Side-chain recognition between a minibinder and an FMN reductase

The surface that the binder covers on FMN reductase (NADPH) from Bacillales runs from a serine-bearing loop into a helix presenting leucine, glutamate and tyrosine side chains, with further charged residues nearby. The 77-residue minibinder meets it with its first and third helices.

Target sequence: MTEIVILSGSPNRSSRSDRVLGYIGELLKAKNFSVSHLSVTDIPPEVLFHADFNHPSIKGATEQIRNAKGLIVGSPVYKASYTGVLKAFIDLLPMDVLESKPVLPLMTGGSSAHLLALEYALKPLLANLKGHPLKGIYLVDSEIDKELDIPILDTDALQRIDKQTGYFAELITRQQVTL

Starting binder sequence: GLKLLARKLQNILDDLSDDPNITEAQGMAMGRKAVAEAAAAGGDDDEEDFQILFRNLENYLRLYFSPEMVRARRAAQ

Backbone model:
């Protein structure tokens, strides 16, 4: 049983957004949470393109997400929004798949001009799946160096990641206590 | 410049999230002040990107304070 699922919406497994999500996963594992990293690239492209919602890969991903206590969702900015492949994957999930779950949203982009993609696109999508989106994280590509052990170059960005991840972890811990 | 505007915008978004008593007039004033201060600070920012972020901030604040969104937030409390 995995407590936290990271959903990476980049079509490129070597992307900056995927790397930062991996780093956040490392922070949470260091806090003794079980973490699973699910990428849209793990789903066969024909399943996404033809909307094959009965395919075992989609049923498996759905089960992982339903069993998680919280979700972290990341995407690069494509055309002021999340990626089309992330949407194609999400279209195949049940309407209430995120019900009662805290969701930490993250986006990366080439410019600060698209910071509001987080508020306009990603957060409303997650809320429509009945999730509880947190404030979230927006990073500019120049603030990220994929090759470093701590891939965040900007101190303020790193502090925000630590604060948001810490609060997310606190919410997950509260669920465990109420059981 | 652009980086400064983005930082001020993030602070506004955090404040709106933390304080449900911020009024539309207050939120719009916070946005205008942020734009004025970021423009006055200057820099070598891309003017097109600055205007994109400025317009997106204005549009977002109008949405955030629309009657529909105010009702949605109150219902979630």
């Amino acid at each position: 049983m995995t407590e936290i699922v990271i959903l990476s919406g980049s079509p490129n497994r070597s992307s900056r957004s995927d790397r930062v999500l991996g780093y956040i996963g490392e922070l949470l594992k260091a806090k003794n949470f079980s973490v699973s990293h699910l990428s849209v690239t793990d789903i066969p492209p024909e399943v996404l393109f033809h909307a094959d919602f009965n395919h075992p890969s989609i049923k498996g991903a759905t089960e992982q997400i339903r069993n998680a206590k919280g979700l972290i969702v990341g995407s690069p900015v494509y055309k002021a929004s999340y990626t089309g492949v992330l949407k194609a994957f999400i279209d195949l999930l049940p309407m209430d798949v995120l019900e009662s779950k805290p969701v930490l949203p993250l986006m990366t982009g080439g410019s600060s001009a698209h910071l509001l993609a987080l508020e306009y696109a990603l957060k409303p999508l997650l809320a429509n799946l009945k999730g509880h989106p947190l404030k979230g994280i927006y990073l500019v590509d120049s603030e990220i160096d994929k090759e470093l052990d701590i891939p965040i170059l900007d101190t303020d960005a790193l502090q925000r990641i630590d604060k948001q991840t810490g609060y997310f972890a606190e919410l997950i811990t509260r669920q465990q206590v109420t059981l | 410049g652009l980086k400064l505007l983005a930082r001020k915008l993030q602070n506004i978004l955090d404040d709106l999230s933390d304080d449900p008593n911020i009024t539309e007039a207050q939120g719009m004033a916070m946005g205008r002040k942020a734009v004025a201060e970021a423009a006055a600070a200057g820099g070598d920012d891309d003017e097109e990107d600055f205007q994109i972020l400025f317009r997106n901030l204005e549009n977002y604040l109008r949405l955030y304070f629309s009657p529909e969104m105010v009702r949605a937030r109150r219902a979630a409390q």

All complexes here are computer models, and the binding outcomes drawn from them are predictions, not measurements. Each step makes substitutions in the working design, the best binder so far. Residues numbered above 100 belong to the target, and the rest to the binder.

1. Should the binder carry L to F at position 53 and L to Q at position 63, its predicted affinity will fall. F53 keeps the leucine's contact with target A113 and reaches S112, while position 63 still only grazes Y120. Elsewhere, contacts form, but binder S17 leaves K135 and N56 loses its backbone hydrogen bond to Y120, perhaps because the larger ring shifts the helices.

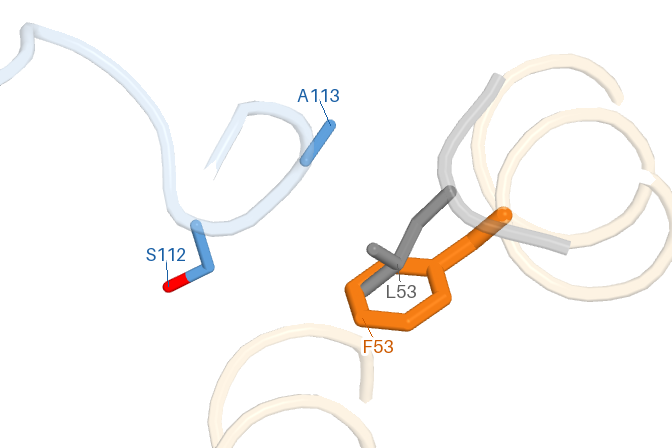
L to F at position 53 beside target S112 and A113, with the old side chain gray, the new one orange and target residues blue. Throughout, dashed lines are the polar contacts of just the one model drawn; the discussion ignores those that don't recur across predictions.

2. The combination of L to D at position 2, L to I at position 57 and Y to E at position 60 appears highly detrimental to predicted binding. No reliable complex emerges. Binder Y60 ordinarily lies against L116, E119 and Y120, so a glutamate there may both forfeit packing and repel E119, though the other substitutions could contribute.

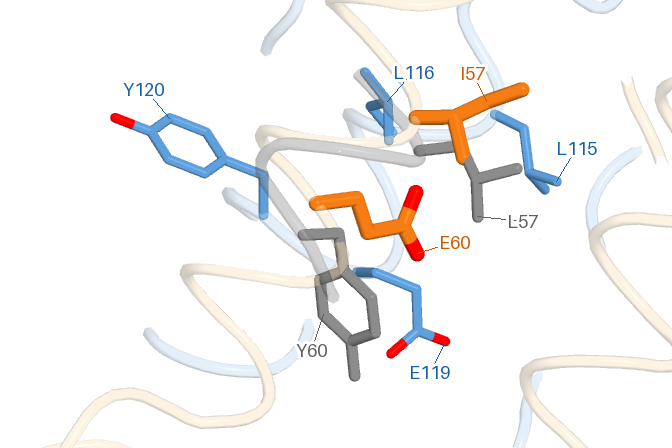
Y to E at position 60 and L to I at position 57, with target L116, E119 and Y120.

3. With K to H at position 3 and L to I at position 53, modeled binding is severely impaired. The variant's placement is uncertain. Histidine, shorter and mostly uncharged, is unlikely to keep the lysine's salt bridge to target D154, and isoleucine may fit A113 differently from leucine.

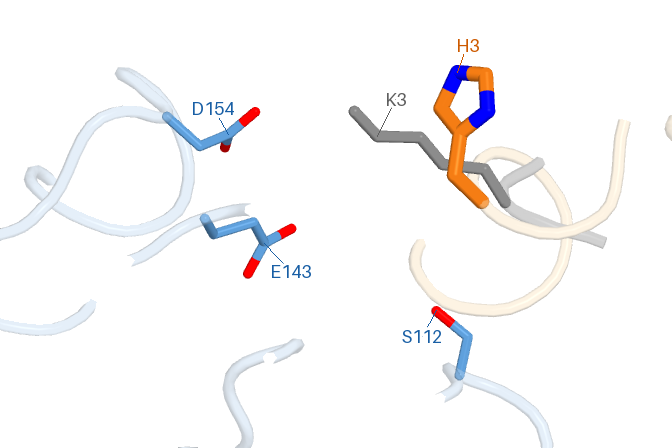
K to H at position 3, overlaid on the earlier pose, near target S112, E143 and D154.

4. The variant with Q to H at position 10 and L to K at position 53 is predicted to be far less able to bind. It finds no convincing position on the target. Binder Q10 only brushes L115 and R160, whereas L53 rests on A113, whose methyl group offers nothing to offset a lysine's charge.

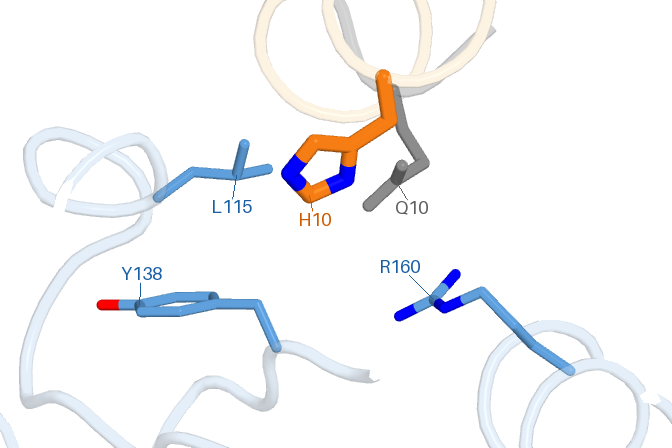
Q to H at position 10, overlaid on the earlier pose, near target L115, Y138 and R160.

5. Carrying A to E at position 6, I to E at position 52 and P to D at position 67, the binder is expected to bind far worse than the working design. E6 gains packing and a hydrogen bond to target S112 but approaches the like-charged E143. E52 sets a carboxylate near A113, and position 67 stays off the interface. Repulsion and the cost of shedding water plausibly outweigh the new contacts.

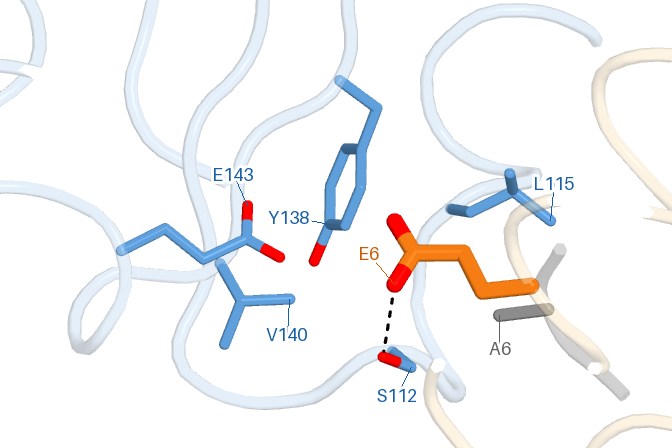
A to E at position 6, with target S112, L115 and E143.

6. Introducing Q to W at position 10 and D to E at position 14 strongly disfavors predicted binding. The original side chains touch the target only lightly, D14 at K135. Larger ones may crowd this edge, but without a dependable model the cause stays open.

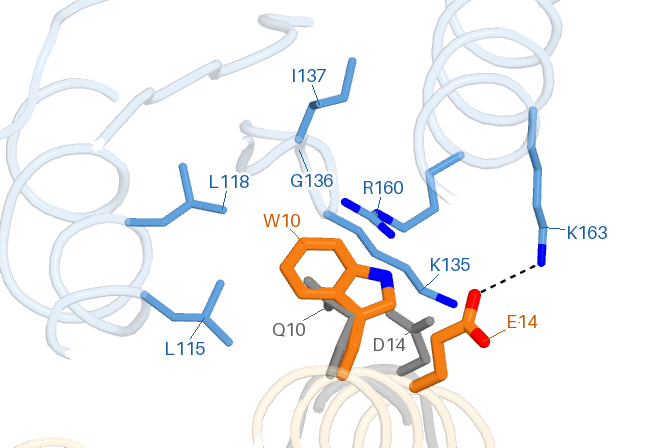
Q to W at position 10 and D to E at position 14, with target L115, K135 and R160.

7. Should the binder carry L to V at position 13 and D to M at position 49, its computed affinity will fall steeply. The complex is poorly defined. Valine may fall short of target L116 and E119, which L13 reaches, and methionine cannot reproduce the aspartate's hydrogen bond to S111.

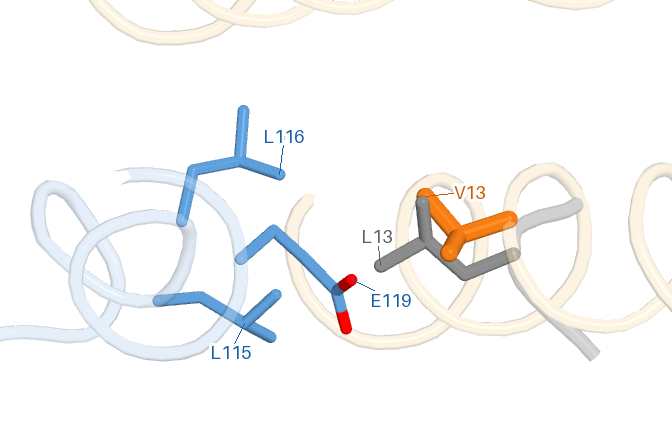
L to V at position 13, overlaid on the earlier pose, near target L115, L116 and E119.

8. The pairing of N to D at position 56 and L to V at position 63 appears beneficial to predicted binding, and it gives the new working design. D56 keeps the backbone hydrogen bond to target Y120, V63 gives up a faint contact with that residue, and binder Y60 loses its hydrogen bond to E119. These contacts do not explain the gain.

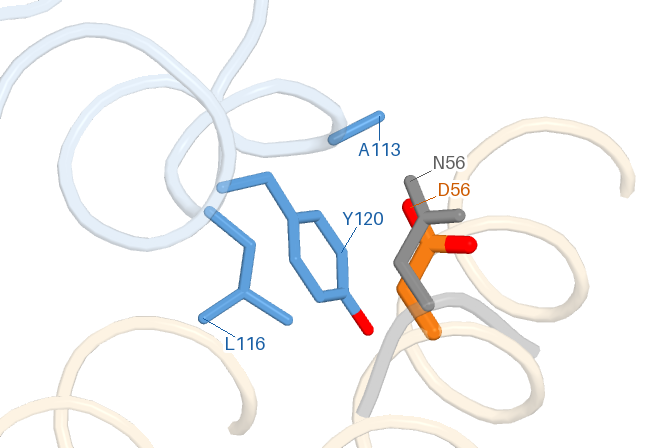
N to D at position 56, with target A113, L116 and Y120.

9. With L to M at position 2 and R to K at position 7, modeled binding is impaired. M2 extends its contact from target S112 to A113, and K7 preserves the salt bridge to D156. Binder L9, however, leaves L115 and L116, and D49 loses its hydrogen bond to S111, which may outweigh gains at L53 and Y60.

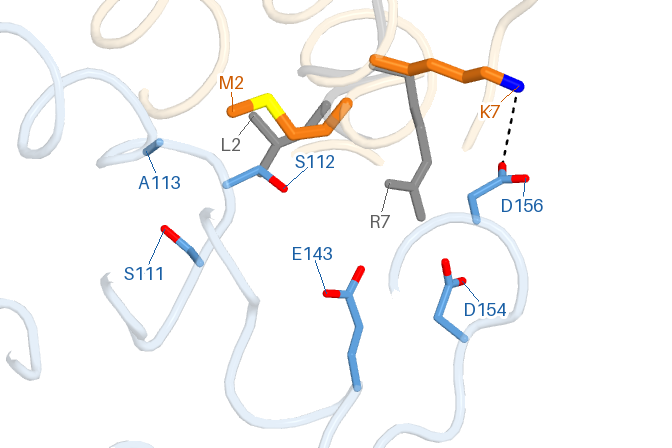
L to M at position 2 and R to K at position 7, with target S112, A113 and D156.

10. The variant with Q to F at position 10 and I to V at position 52 is predicted to be much less able to bind. In the working design, Q10 lies against target R160 and I52 against A113. A rigid ring may fit poorly while valine covers less surface, but no trustworthy structure supports either reading.

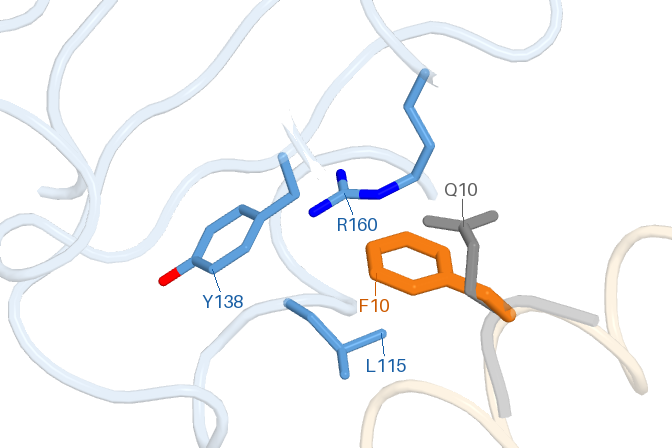
Q to F at position 10, with target L115, Y138 and R160.

11. Carrying L to Y at position 13 and L to E at position 57, the binder is expected to bind much worse than the working design. Its orientation is unresolved. Both leucines face target L116, L57 only distantly, and added bulk and charge probably suit this nonpolar neighborhood badly.

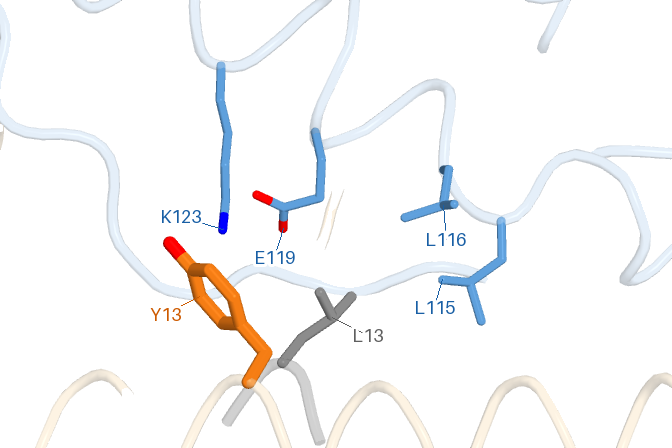
L to Y at position 13, overlaid on the earlier pose, near target L116, E119 and K123.

12. Introducing L to T at position 9, Q to R at position 10 and F to A at position 54 favors predicted binding, and all three pass into the working design. T9 still meets target L115 and L116, and position 54 makes no lasting contact. R10 reaches L115 and pairs with D156 as binder R7 lets go, though it lies near the positive R160. Binder L53 and D56 settle onto L116 while Y60 leaves it. This repacking may help, but no single substitution can be credited.

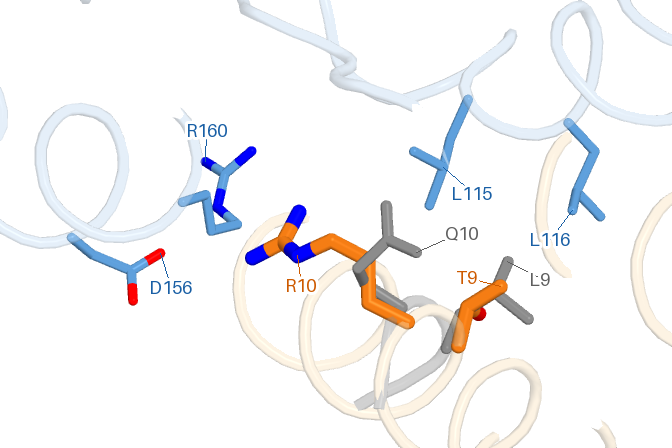
Q to R at position 10 and L to T at position 9, with target L115, L116, D156 and R160.

13. Should the binder carry I to Q at position 52 and D to F at position 56, its predicted affinity will fall. Q52 trades packing against target A113 and H114 for a hydrogen bond to H114. F56 holds Y120 but moves from L116 to H114, suggesting that contact with the histidine does not replace coverage of A113 and L116.

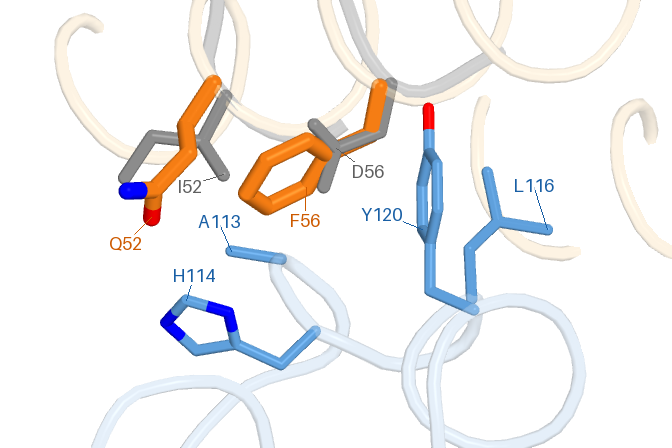
D to F at position 56 and I to Q at position 52, with target A113, H114, L116 and Y120.

14. The pairing of L to H at position 13 and L to F at position 57 appears highly detrimental to modeled binding. H13 hydrogen-bonds to target E119 and reaches K135 but abandons L116, which F57 now contacts. The new interactions seem a poor exchange for the leucine's nonpolar fit, though either substitution could be responsible.

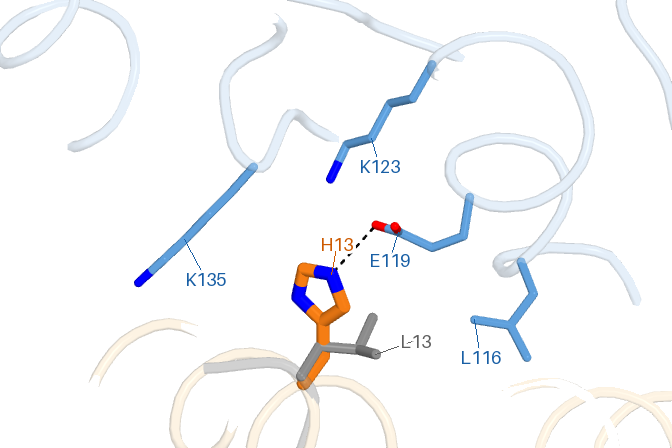
L to H at position 13, with target L116, E119 and K135.

15. With R to Q at position 10 and V to L at position 63, computed binding is improved, and both starting residues return to the working design. Q10 gives up target L115 and the D156 salt bridge but stays against R160 without a like charge, which may relieve repulsion. L63 again brushes Y120, binder S17 contacts K135, and T9 slips off L116.

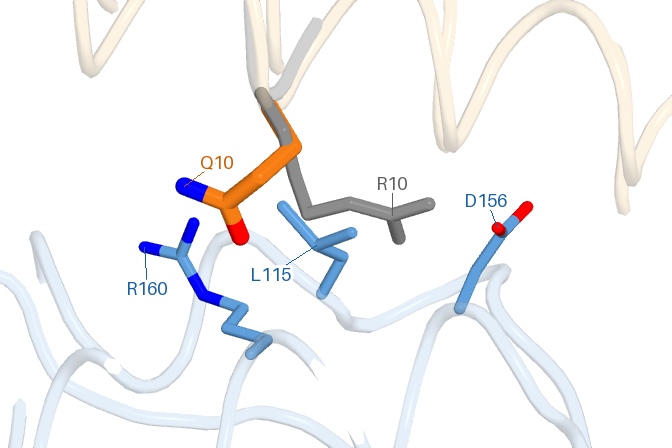
R to Q at position 10, with target L115, D156 and R160.

16. The variant with L to P at position 57 and N to S at position 59 is predicted to be far less able to bind. No clear binding arrangement results. The original residues merely skim target L116 and Y120, so a likely cause is proline disrupting the third helix, which presents D56 and Y60.

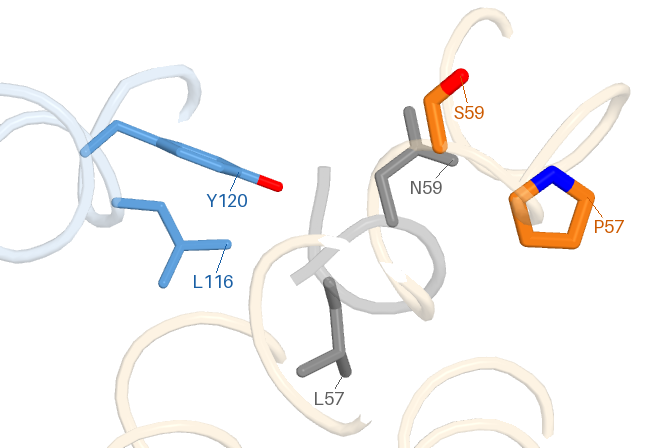
N to S at position 59 and L to P at position 57, overlaid on the earlier pose, near target L116 and Y120.

17. Carrying L to T at position 53 and D to Y at position 56, the binder is expected to bind far worse than the working design. The shorter T53 scarcely reaches target A113 and loses L116, Y56 retains only the backbone hydrogen bond to Y120, and binder I52 leaves A113. This loss of packing probably explains the decline.

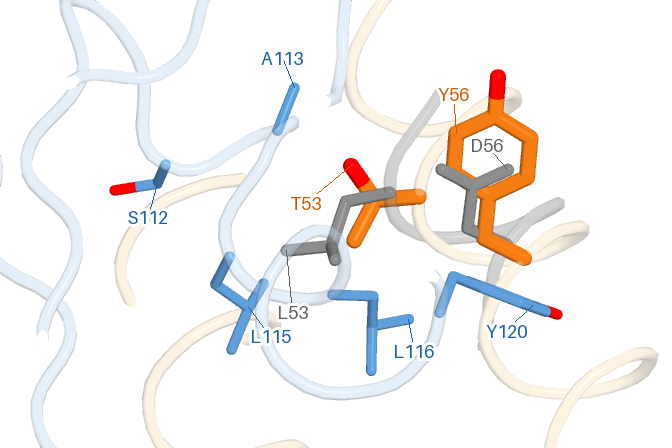
D to Y at position 56 and L to T at position 53, with target A113, L116 and Y120.

18. Introducing N to D at position 59, M to G at position 69 and A to R at position 72 has a roughly neutral influence on predicted binding, and the working design stands. Position 59 remains at the fringe of target Y120, and the others lie in the fourth helix without persistent target contact.

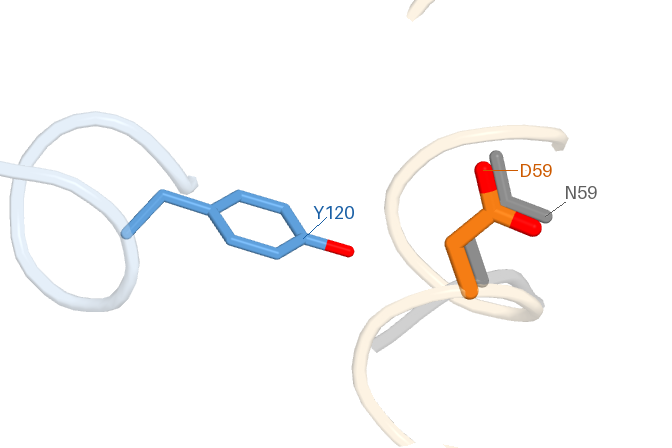
N to D at position 59, with target Y120.

The best design is that of step 15, predicted to bind far better than the start. It retains L to T at position 9, F to A at position 54 and N to D at position 56.

Final binder sequence: GLKLLARKTQNILDDLSDDPNITEAQGMAMGRKAVAEAAAAGGDDDEEDFQILARDLENYLRLYFSPEMVRARRAAQ

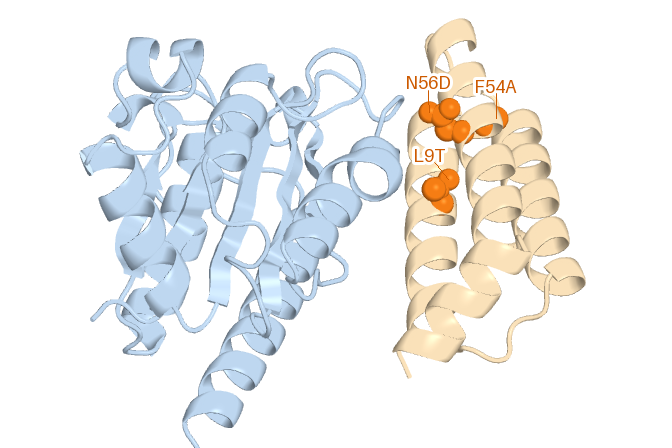
The whole final complex, with the target pale blue, the binder pale orange and side chains that differ from the start as orange spheres.

The predictions favor a binder that covers target A113, L116 and Y120 closely. That means aliphatic side chains at binder positions 13, 52 and 53, a compact aspartate at 56, and tyrosine at 60 spanning L116, E119 and Y120. Around this center, L2 rests on S112, a neutral Q10 lies against R160, D49 hydrogen-bonds to S111, and R7, D14 and D18 pair with D156, R160 and K135, respectively, in the final model.

Because substitutions come in groups, the preference at any one position is an inference. The predictions argue against rings at positions 10, 13 and 56, polar or charged residues at 52 and 53, acids facing target E119 or E143, and proline within the third helix. They favor preserving the nonpolar fit over exchanging it for extra hydrogen bonds.